# Shaping a minibinder for a nucleotidyltransferase family protein

A protein surface that mixes hydrophobic side chains with charged and polar ones poses a chemical problem: a binder has to cover the greasy parts while leaving each polar group either a partner or access to water. The site considered here, on a nucleotidyltransferase family protein from Gammaproteobacteria, is such a surface. The binder is a helical miniprotein of 86 residues. All structures here are computed, and each effect on binding is a prediction from a model's assessment of the interface, with nothing measured.

Target sequence: MKLKLITLIKSVPELVETAKECSSLGIPDYYIAGGAITQVIWNHLEERPLLDRVKDFDIVYFDSRATHSEEWYEAELNQRLNHSIKIDVKNQATIHSWYPKKFGCSIPAYDRVEQGIDSWLSAFAIGFHLDKQGQIGIYAPYGLEDAFERKVKPNKIAMTETSYNKMTKSFKARWPSINVEAWETDAEVNSH

Starting binder: SEEDDRKLEKKLNDFFKDFHSGKFKTPQEVYEELVEIFKDFDWKEYKEVLKFILEVPFKARGFFDSKKDRDDYIDKKMKELDKKYS

This is the structural model for those sequences.
């Protein structure tokens, strides 16, 4: 499955360009990660153009010193990139300070970028970067099966039912072939 | 293996550069180039990757009038390779 994902990434010049510019800027411990990666997989599986209905590229990184702001990196990337896909850059070293206000649940302070990815839904916990040799490195702590099988499951540790239902309703509207697991499974409802 | 995966990725970089530049004019040219790339890799381990890669460029370039024609071509080629490497 990793080579299948690498093939899809290489088939999307906008992703490759974004990764090259992230590396050129020296963005510390970056991944291009989350929804866009999975949405490219789903577009392929639905026989669509690979960036159809992809709204943005999420870039996560880790800099405990916050040497540059997220906005500075976004501005620098936007100046360098030839594509018009919106860039969203998030320092995982500082996310715990604002995440509870936006999403209604607490997260721990991280000490590496991968811990941010670990907190996401299994279908979206997928990131890539360019390694020192310019090759694609993939981080997928829960594997790639859920994304390629179009399965979306809740992560009750890191999000609320309201957030999950809002997010998955939006994805289902854009990719109707996905299978969204209910927040409460039949087993959980019946386990009294 | 991870080492073989890295070797294949390097060869695929060159393939995709050539593909996006319009070097390949027919599905047969794409197929022959990919077969040459994959010949040095274990067939049982990498045949699904080859099938996937055939689907992606063929969809992107409009080499075929329909999904059925594309899938029939790929299935035919994969059967020929399965027989060759069985």
């Amino acid at each position: 499955m990793k080579l299948k994902l690498i093939t899809l990434i290489k088939s999307v010049p906008e992703l490759v360009e974004t990764a090259k510019e992230c590396s050129s800027l020296g963005i510390p411990d970056y991944y291009i990660a989350g929804g866009a990666i999975t949405q490219v997989i789903w577009n392929h599986l639905e026989e669509r153009p690979l960036l159809d209905r992809v709204k943005d590229f999420d870039i996560v990184y880790f800099d405990s010193r916050a040497t540059h702001s997220e906005e500075w990196y976004e501005a620098e990337l936007n100046q360098r990139l030839n594509h018009s896909i919106k860039i969203d850059v998030k320092n995982q070293a500082t996310i715990h300070s604002w995440y509870p206000k936006k999403f209604g649940c607490s997260i721990p302070a991280y000490d590496r970028v991968e811990q941010g990815i670990d907190s996401w839904l299994s279908a979206f916990a997928i990131g890539f970067h360019l390694d020192k040799q310019g090759q694609i490195g993939i981080y997928a702590p829960y594997g790639l099966e859920d994304a390629f099988e179009r399965k979306v499951k809740p992560n009750k540790i890191a999000m609320t039912e309201t957030s999950y239902n809002k997010m998955t309703k939006s994805f289902k509207a854009r990719w109707p072939s996905i299978n969204v697991e209910a927040w409460e499974t039949d087993a959980e409802v019946n386990s009294h | 293996s991870e080492e073989d995966d890295r070797k294949l990725e390097k060869k695929l970089n060159d393939f995709f550069k050539d593909f996006h530049s319009g070097k390949f004019k027919t599905p047969q040219e794409v197929y022959e180039e990919l077969v040459e790339i994959f010949k040095d890799f274990d067939w049982k381990e990498y045949k699904e990757v080859l099938k996937f890669i055939l689907e992606v460029p063929f969809k992107a370039r409009g080499f075929f009038d329909s999904k059925k024609d594309r899938d029939d071509y790929i299935d035919k080629k994969m059967k020929e390779l399965d027989k060759k490497y069985s």

Each design is made from, and compared with, the best one so far, called the reference. Changes are always to the binder.

## The target's first helix and its flanks

The first design changes Leu8 to Met, Glu9 to Arg and Lys59 to Leu. Binder Leu8 grazes target Leu3. Glu9 lies against target Ile6, Lys10 and Gln135 and hydrogen-bonds to the Ile136 backbone, while Lys59 hydrogen-bonds to target His44 and forms a salt bridge with Glu47. The combination is predicted to impair binding and is dropped. The model cannot place this binder reliably. Losing polar partners on both flanks is a plausible cause, but no single change can be blamed.

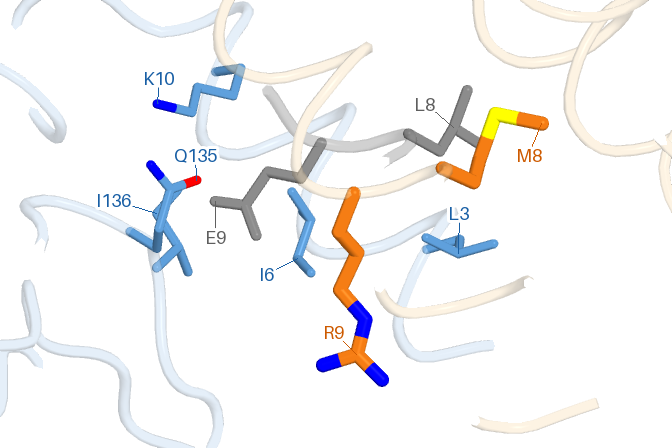
Glu9 to Arg and Leu8 to Met near target Leu3, Ile6, Lys10, Gln135 and Ile136, with old side chains gray, new ones orange and target residues blue. In every panel, a dashed line is a polar contact in that particular model; a bond that most other predictions lack is treated as absent in the text.

Next comes Ala60 to Val, in binder helix 3, where the alanine has no lasting contact with the target. This change is predicted to improve binding, and the design becomes the reference. Val60 just reaches target Ser11 and Leu50, so it may fill a little spare room, although such light contact is only a partial explanation.

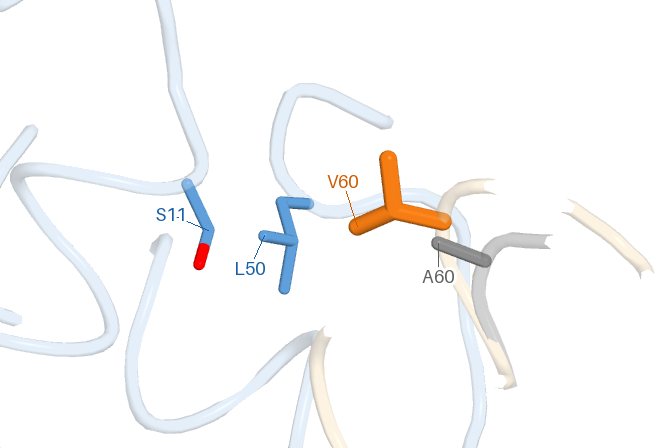
Ala60 to Val beside target Ser11 and Leu50.

Val49 to Glu alters a helix 3 residue that rests on target Leu3. The design underperforms in silico and is set aside. Glu49 still meets Leu3 and also reaches target Lys4, but forms no salt bridge with it. The likely cost is holding a carboxylate against a hydrophobic side chain without compensation.

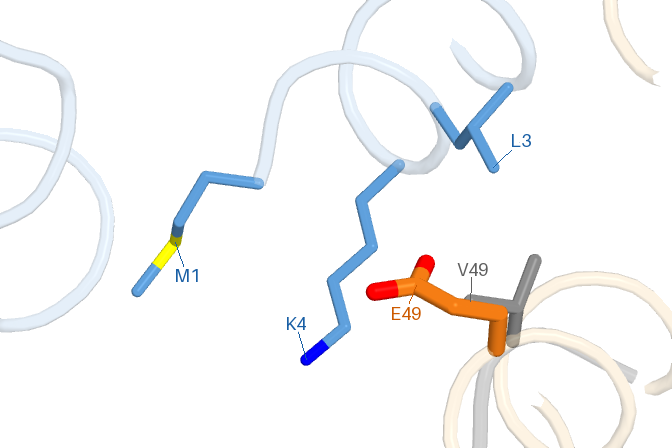
Val49 to Glu with target Met1, Leu3 and Lys4.

## Around target Glu47 and Ser11

In helix 4, Arg70 to Phe replaces a residue that forms a salt bridge with target Glu47. The result is expected to be a weaker binder, so arginine stays. Phe70 finds no consistent partner, and binder Lys59 loses its hydrogen bonds to target His44. New salt bridges, from binder Arg6 to target Asp131 and binder Lys67 to target Glu47, do not make up the difference. Arg70 may help hold this whole flank in position.

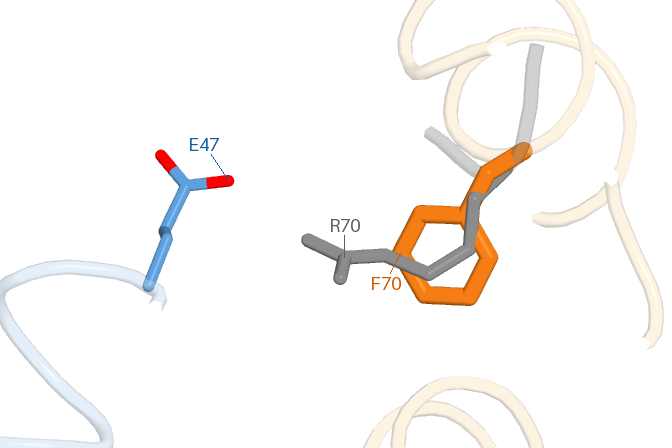
Arg70 to Phe beside target Glu47.

Another design combines His20 to Lys, Lys59 to Ile and Lys67 to Glu. His20 hydrogen-bonds to the backbone of target Lys10 and sits against Ser11 and Pro13. Lys59 bonds to target His44, and Lys67 lies alongside target Glu47. The set is predicted to be very harmful and is discarded. No dependable bound arrangement emerges. Glu67 might repel Glu47, and the other changes might remove hydrogen bonds, but these effects cannot be separated.

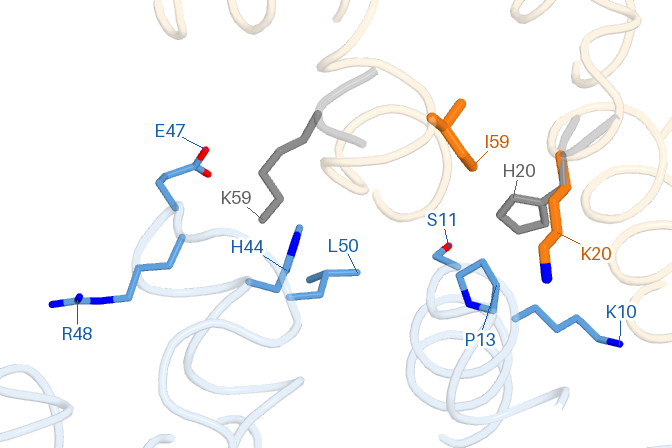
Lys59 to Ile and His20 to Lys, overlaid on the earlier design's pose, near target Lys10, Ser11, Pro13, His44 and Glu47.

## Binder helix 1, from target Gln135 to Pro13

Four changes now come together: Lys11 to Tyr, Asn13 to Thr, Ile53 to Val and Ser66 to Thr. Asn13 hydrogen-bonds to target Lys10 and Ile53 rests on target Thr7, whereas Lys11 and Ser66 have no regular target partner. The design outperforms the reference in silico by a wide margin, and all four changes carry forward.

Thr13 keeps the hydrogen bond and also nestles against target Lys10, Val53 still meets Thr7, and Tyr11 and Thr66 remain unpartnered. Elsewhere, binder Arg6 gains a salt bridge to target Asp131, and both Arg6 and Glu9 settle against target Gln135. This suggests a better seating of helix 1, though the credit belongs to the group of changes.

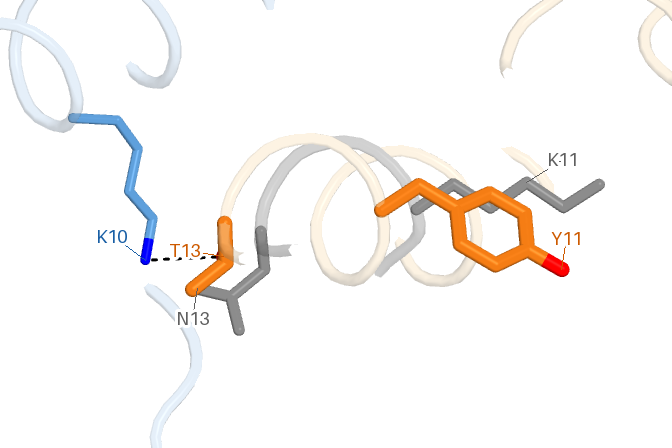
Asn13 to Thr and Lys11 to Tyr with target Lys10.

The next design changes Arg6 to Asn, Lys10 to His and Phe16 to Ser. Arg6 engages target Asp131 and Gln135, the binder's Lys10 also touches Gln135, and Phe16 covers target Thr7, Lys10 and Ser11. This is expected to be a much weaker binder and is not kept. Its placement is uncertain. Serine cannot cover the surface that a phenyl ring does, which may add to the loss of the arginine's charge.

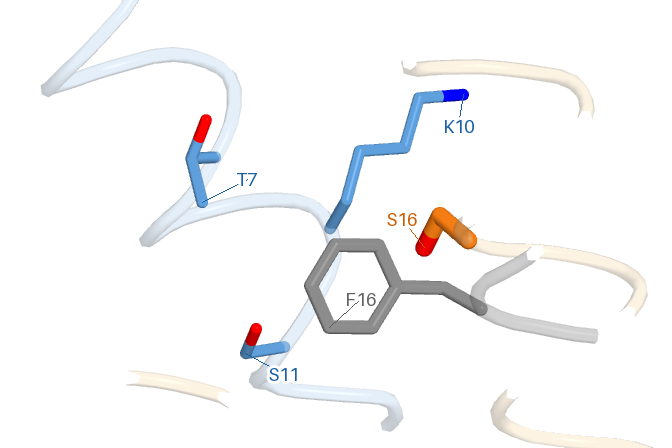
Phe16 to Ser facing target Thr7, Lys10 and Ser11.

Glu9 to Leu, Lys17 to Ala and Val49 to Met follow. Glu9 touches target Ile6 and Gln135 and bonds to the Ile136 backbone, Lys17 has no regular partner, and Val49 meets target Leu3. The design underperforms badly in silico and is dropped. Leu9 lies against target Leu3 and Ile6 without the hydrogen bond, Met49 adds contact with target Lys4, and Ala17 stays free. Binder Arg6 loses its salt bridge, so a looser hold on the target's strands may be responsible, though no change is isolated.

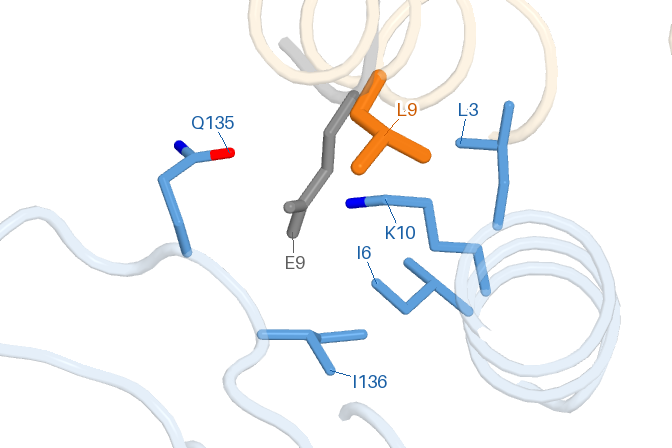
Glu9 to Leu among target Leu3, Ile6, Lys10, Gln135 and Ile136.

His20 to Asp alters the residue that bonds to the target's Lys10 backbone and lies against Ser11 and Pro13. It is predicted to impair binding severely, and histidine is retained. Asp20 only brushes target Lys10, and binder Arg6 and Glu9 lose contacts with the target's strands. Histidine offers both a broad face and a hydrogen-bond donor. Aspartate's side chain offers neither, which probably loosens the helix along its length.

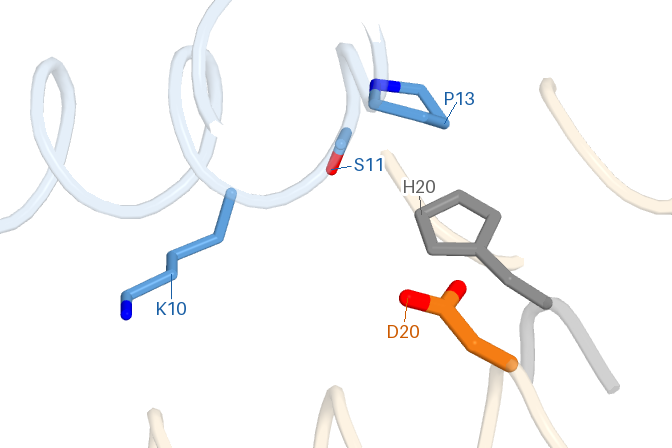
His20 to Asp near target Lys10, Ser11 and Pro13.

Arg6 to Asn now appears alone, replacing a residue that pairs with target Asp131 and hydrogen-bonds to Gln135. It is predicted to be harmful and is not adopted. Asn6 makes no lasting contact, probably because it is too short and lacks the charge. The loss is smaller than in the earlier triple change, suggesting that the changes at binder positions 10 or 16 also cost something there.

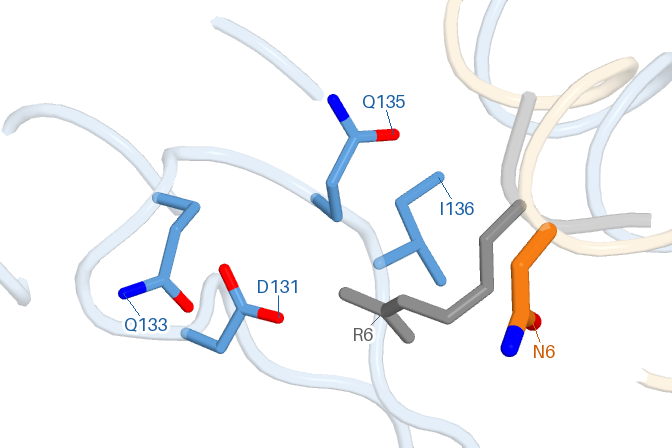
Arg6 to Asn opposite target Asp131, Gln133, Gln135 and Ile136.

## Across target Leu3, Thr7 and Lys10

One design joins Lys10 to Tyr, Phe16 to His, His20 to Val and Val53 to Ser. Binder Lys10 touches target Gln135, Phe16 and His20 together cover target Thr7, Lys10, Ser11 and Pro13, and Val53 meets Thr7. It is expected to be a far weaker binder and is discarded. The model finds no reliable placement. Reduced hydrophobic cover over the target helix is one possible reason.

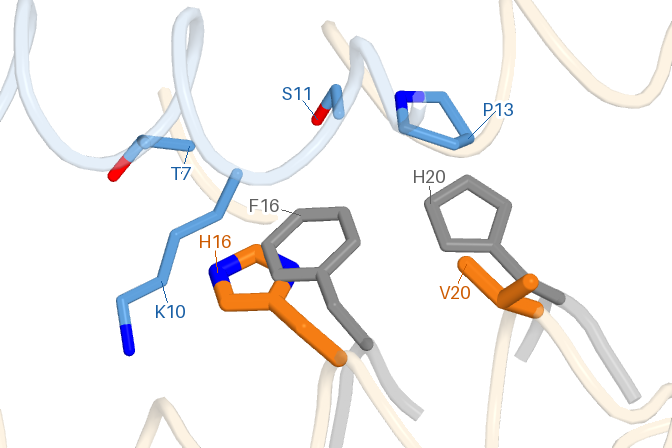
Phe16 to His and His20 to Val along target Thr7, Lys10, Ser11 and Pro13.

Val49 to Leu revisits the contact with target Leu3. It is predicted to be harmless but no help, so valine stays. Leu49 touches target Leu3 and Lys4, while binder Tyr46 loses Leu3. One hydrophobic contact seems to be traded for another, without the charge that glutamate brings here.

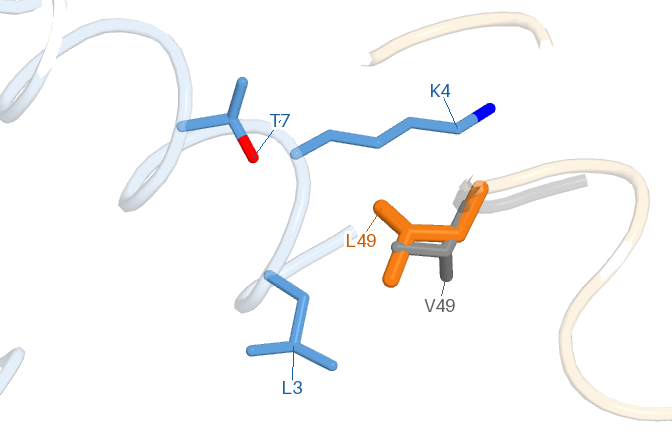
Val49 to Leu beside target Leu3, Lys4 and Thr7.

Glu9 to Lys reverses the charge of the residue that meets target Ile6, Gln135 and Ile136. This is predicted to impair binding greatly and is rejected. Lys9 keeps Ile6 and a bond to the Ile136 backbone, but binder Arg6 loses its salt bridge, and Thr13 switches its hydrogen bond from target Lys10 to Gln135. Since leucine also disturbs Arg6 in its design, glutamate may help position that arginine, one helical turn away.

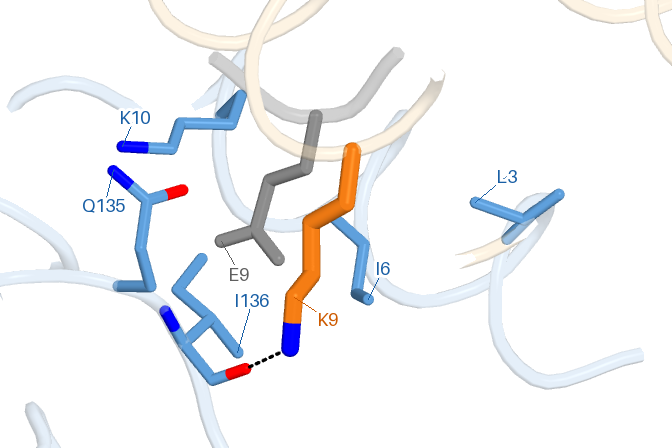
Glu9 to Lys with target Leu3, Ile6, Lys10, Gln135 and Ile136.

Thr13 to Asp, Val49 to Leu and Ser86 to Gly come next. Thr13 bonds to target Lys10, Val49 rests on target Leu3, and the terminal Ser86 is free. The design performs about equally in silico, and the reference stands. Asp13 forms a salt bridge with target Lys10, Leu49 behaves as before, and Gly86 stays free. The ion pair may be worth little more than the hydrogen bond it replaces.

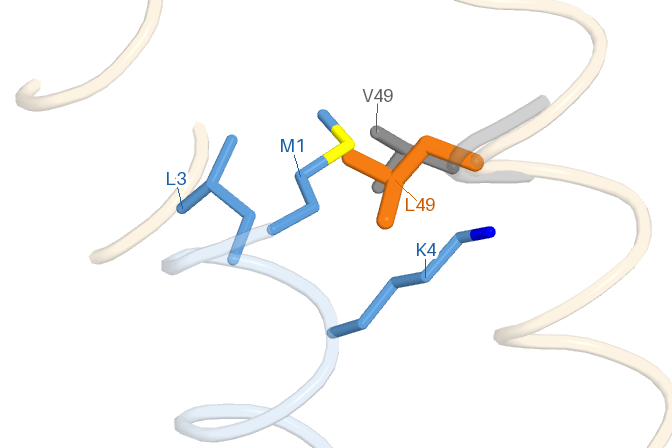
Val49 to Leu near target Met1, Leu3 and Lys4.

## Beside target His44 and Ile136

The following design changes Lys17 to Asp, Glu55 to Asp and Arg61 to Ala. Only Glu55, in helix 3, reaches the target, grazing His44. The set is predicted to be helpful and becomes the reference. Asp17 and Ala61 have no regular partners, Asp55 sits near the like-charged target Glu47, and binder Lys59 fits less closely against Glu47. These contacts do not explain the gain.

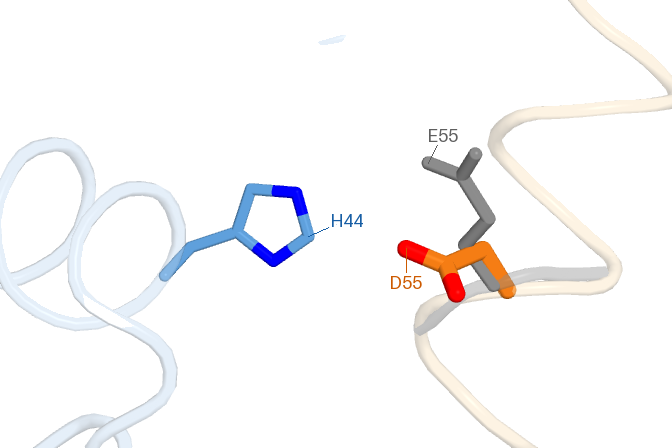
Glu55 to Asp beside target His44.

Arg6 to Tyr, Glu9 to Trp, Phe16 to Leu and Asp55 to Asn are then combined. Arg6 and Glu9 hold target Asp131, Gln135 and Ile136 between them, Phe16 covers target Thr7, Lys10 and Ser11, and Asp55 lies near target Glu47. The design underperforms heavily in silico and is dropped. Trp9 spreads over target Lys2, Leu3, Ile6, Ile136 and Ile138, keeping the backbone bond, but Tyr6 has no partner, Leu16 misses target Ser11, and Asn55 only skims target His44. Binder Asp5 and Thr13 also lose contact. The broader cover from tryptophan apparently cannot repay these losses.

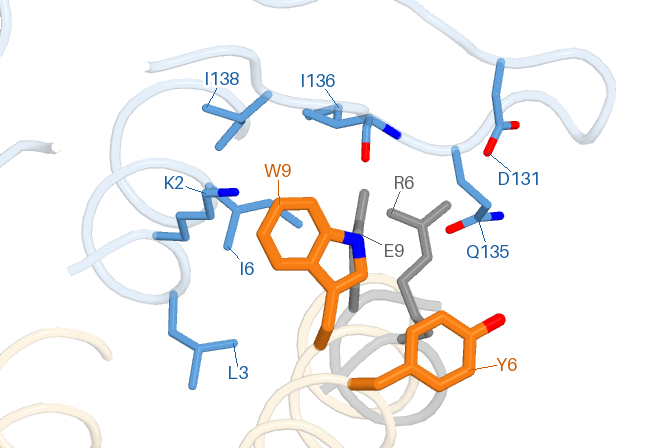
Glu9 to Trp and Arg6 to Tyr among target Leu3, Ile6, Asp131, Gln135, Ile136 and Ile138.

## The whole interface

The best design carries Lys11 to Tyr, Asn13 to Thr, Lys17 to Asp, Ile53 to Val, Glu55 to Asp, Ala60 to Val, Arg61 to Ala and Ser66 to Thr. It is expected to be a much stronger binder than the start, with a confidently modelled interface.

Final binder: SEEDDRKLEKYLTDFFDDFHSGKFKTPQEVYEELVEIFKDFDWKEYKEVLKFVLDVPFKVAGFFDTKKDRDDYIDKKMKELDKKYS

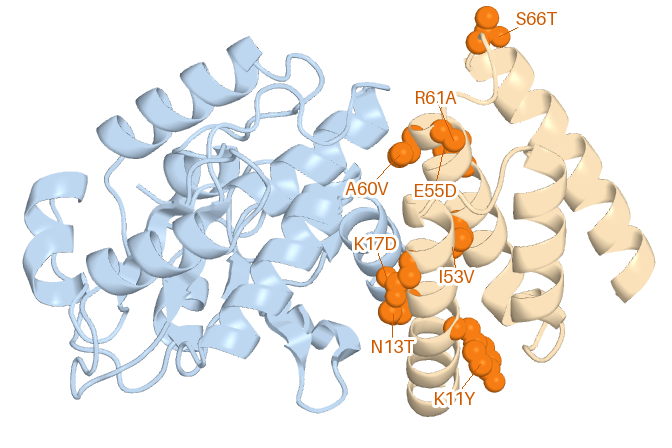
The final complex, with the target pale blue, the binder pale orange and side chains that differ from the start as orange spheres.

The predictions favor a hydrophobic center with matched polar groups on either side. In the center, binder Phe16, Phe52, Val53 and Val56 cover the target helix around Thr7, and position 49 suits valine or leucine against target Leu3. At position 60, valine is preferred to alanine. Along helix 1, they favor Arg6 and Glu9 facing the target's strands, a polar partner for target Lys10 at position 13, and histidine at 20. On the other flank, binder Lys59, Lys67 and Arg70 supply positive charge around target Glu47, though only Arg70 is tested alone. The changes to avoid are an acid at 20 or 49, a charge reversal at 9, and loss of the arginine at 6 or 70.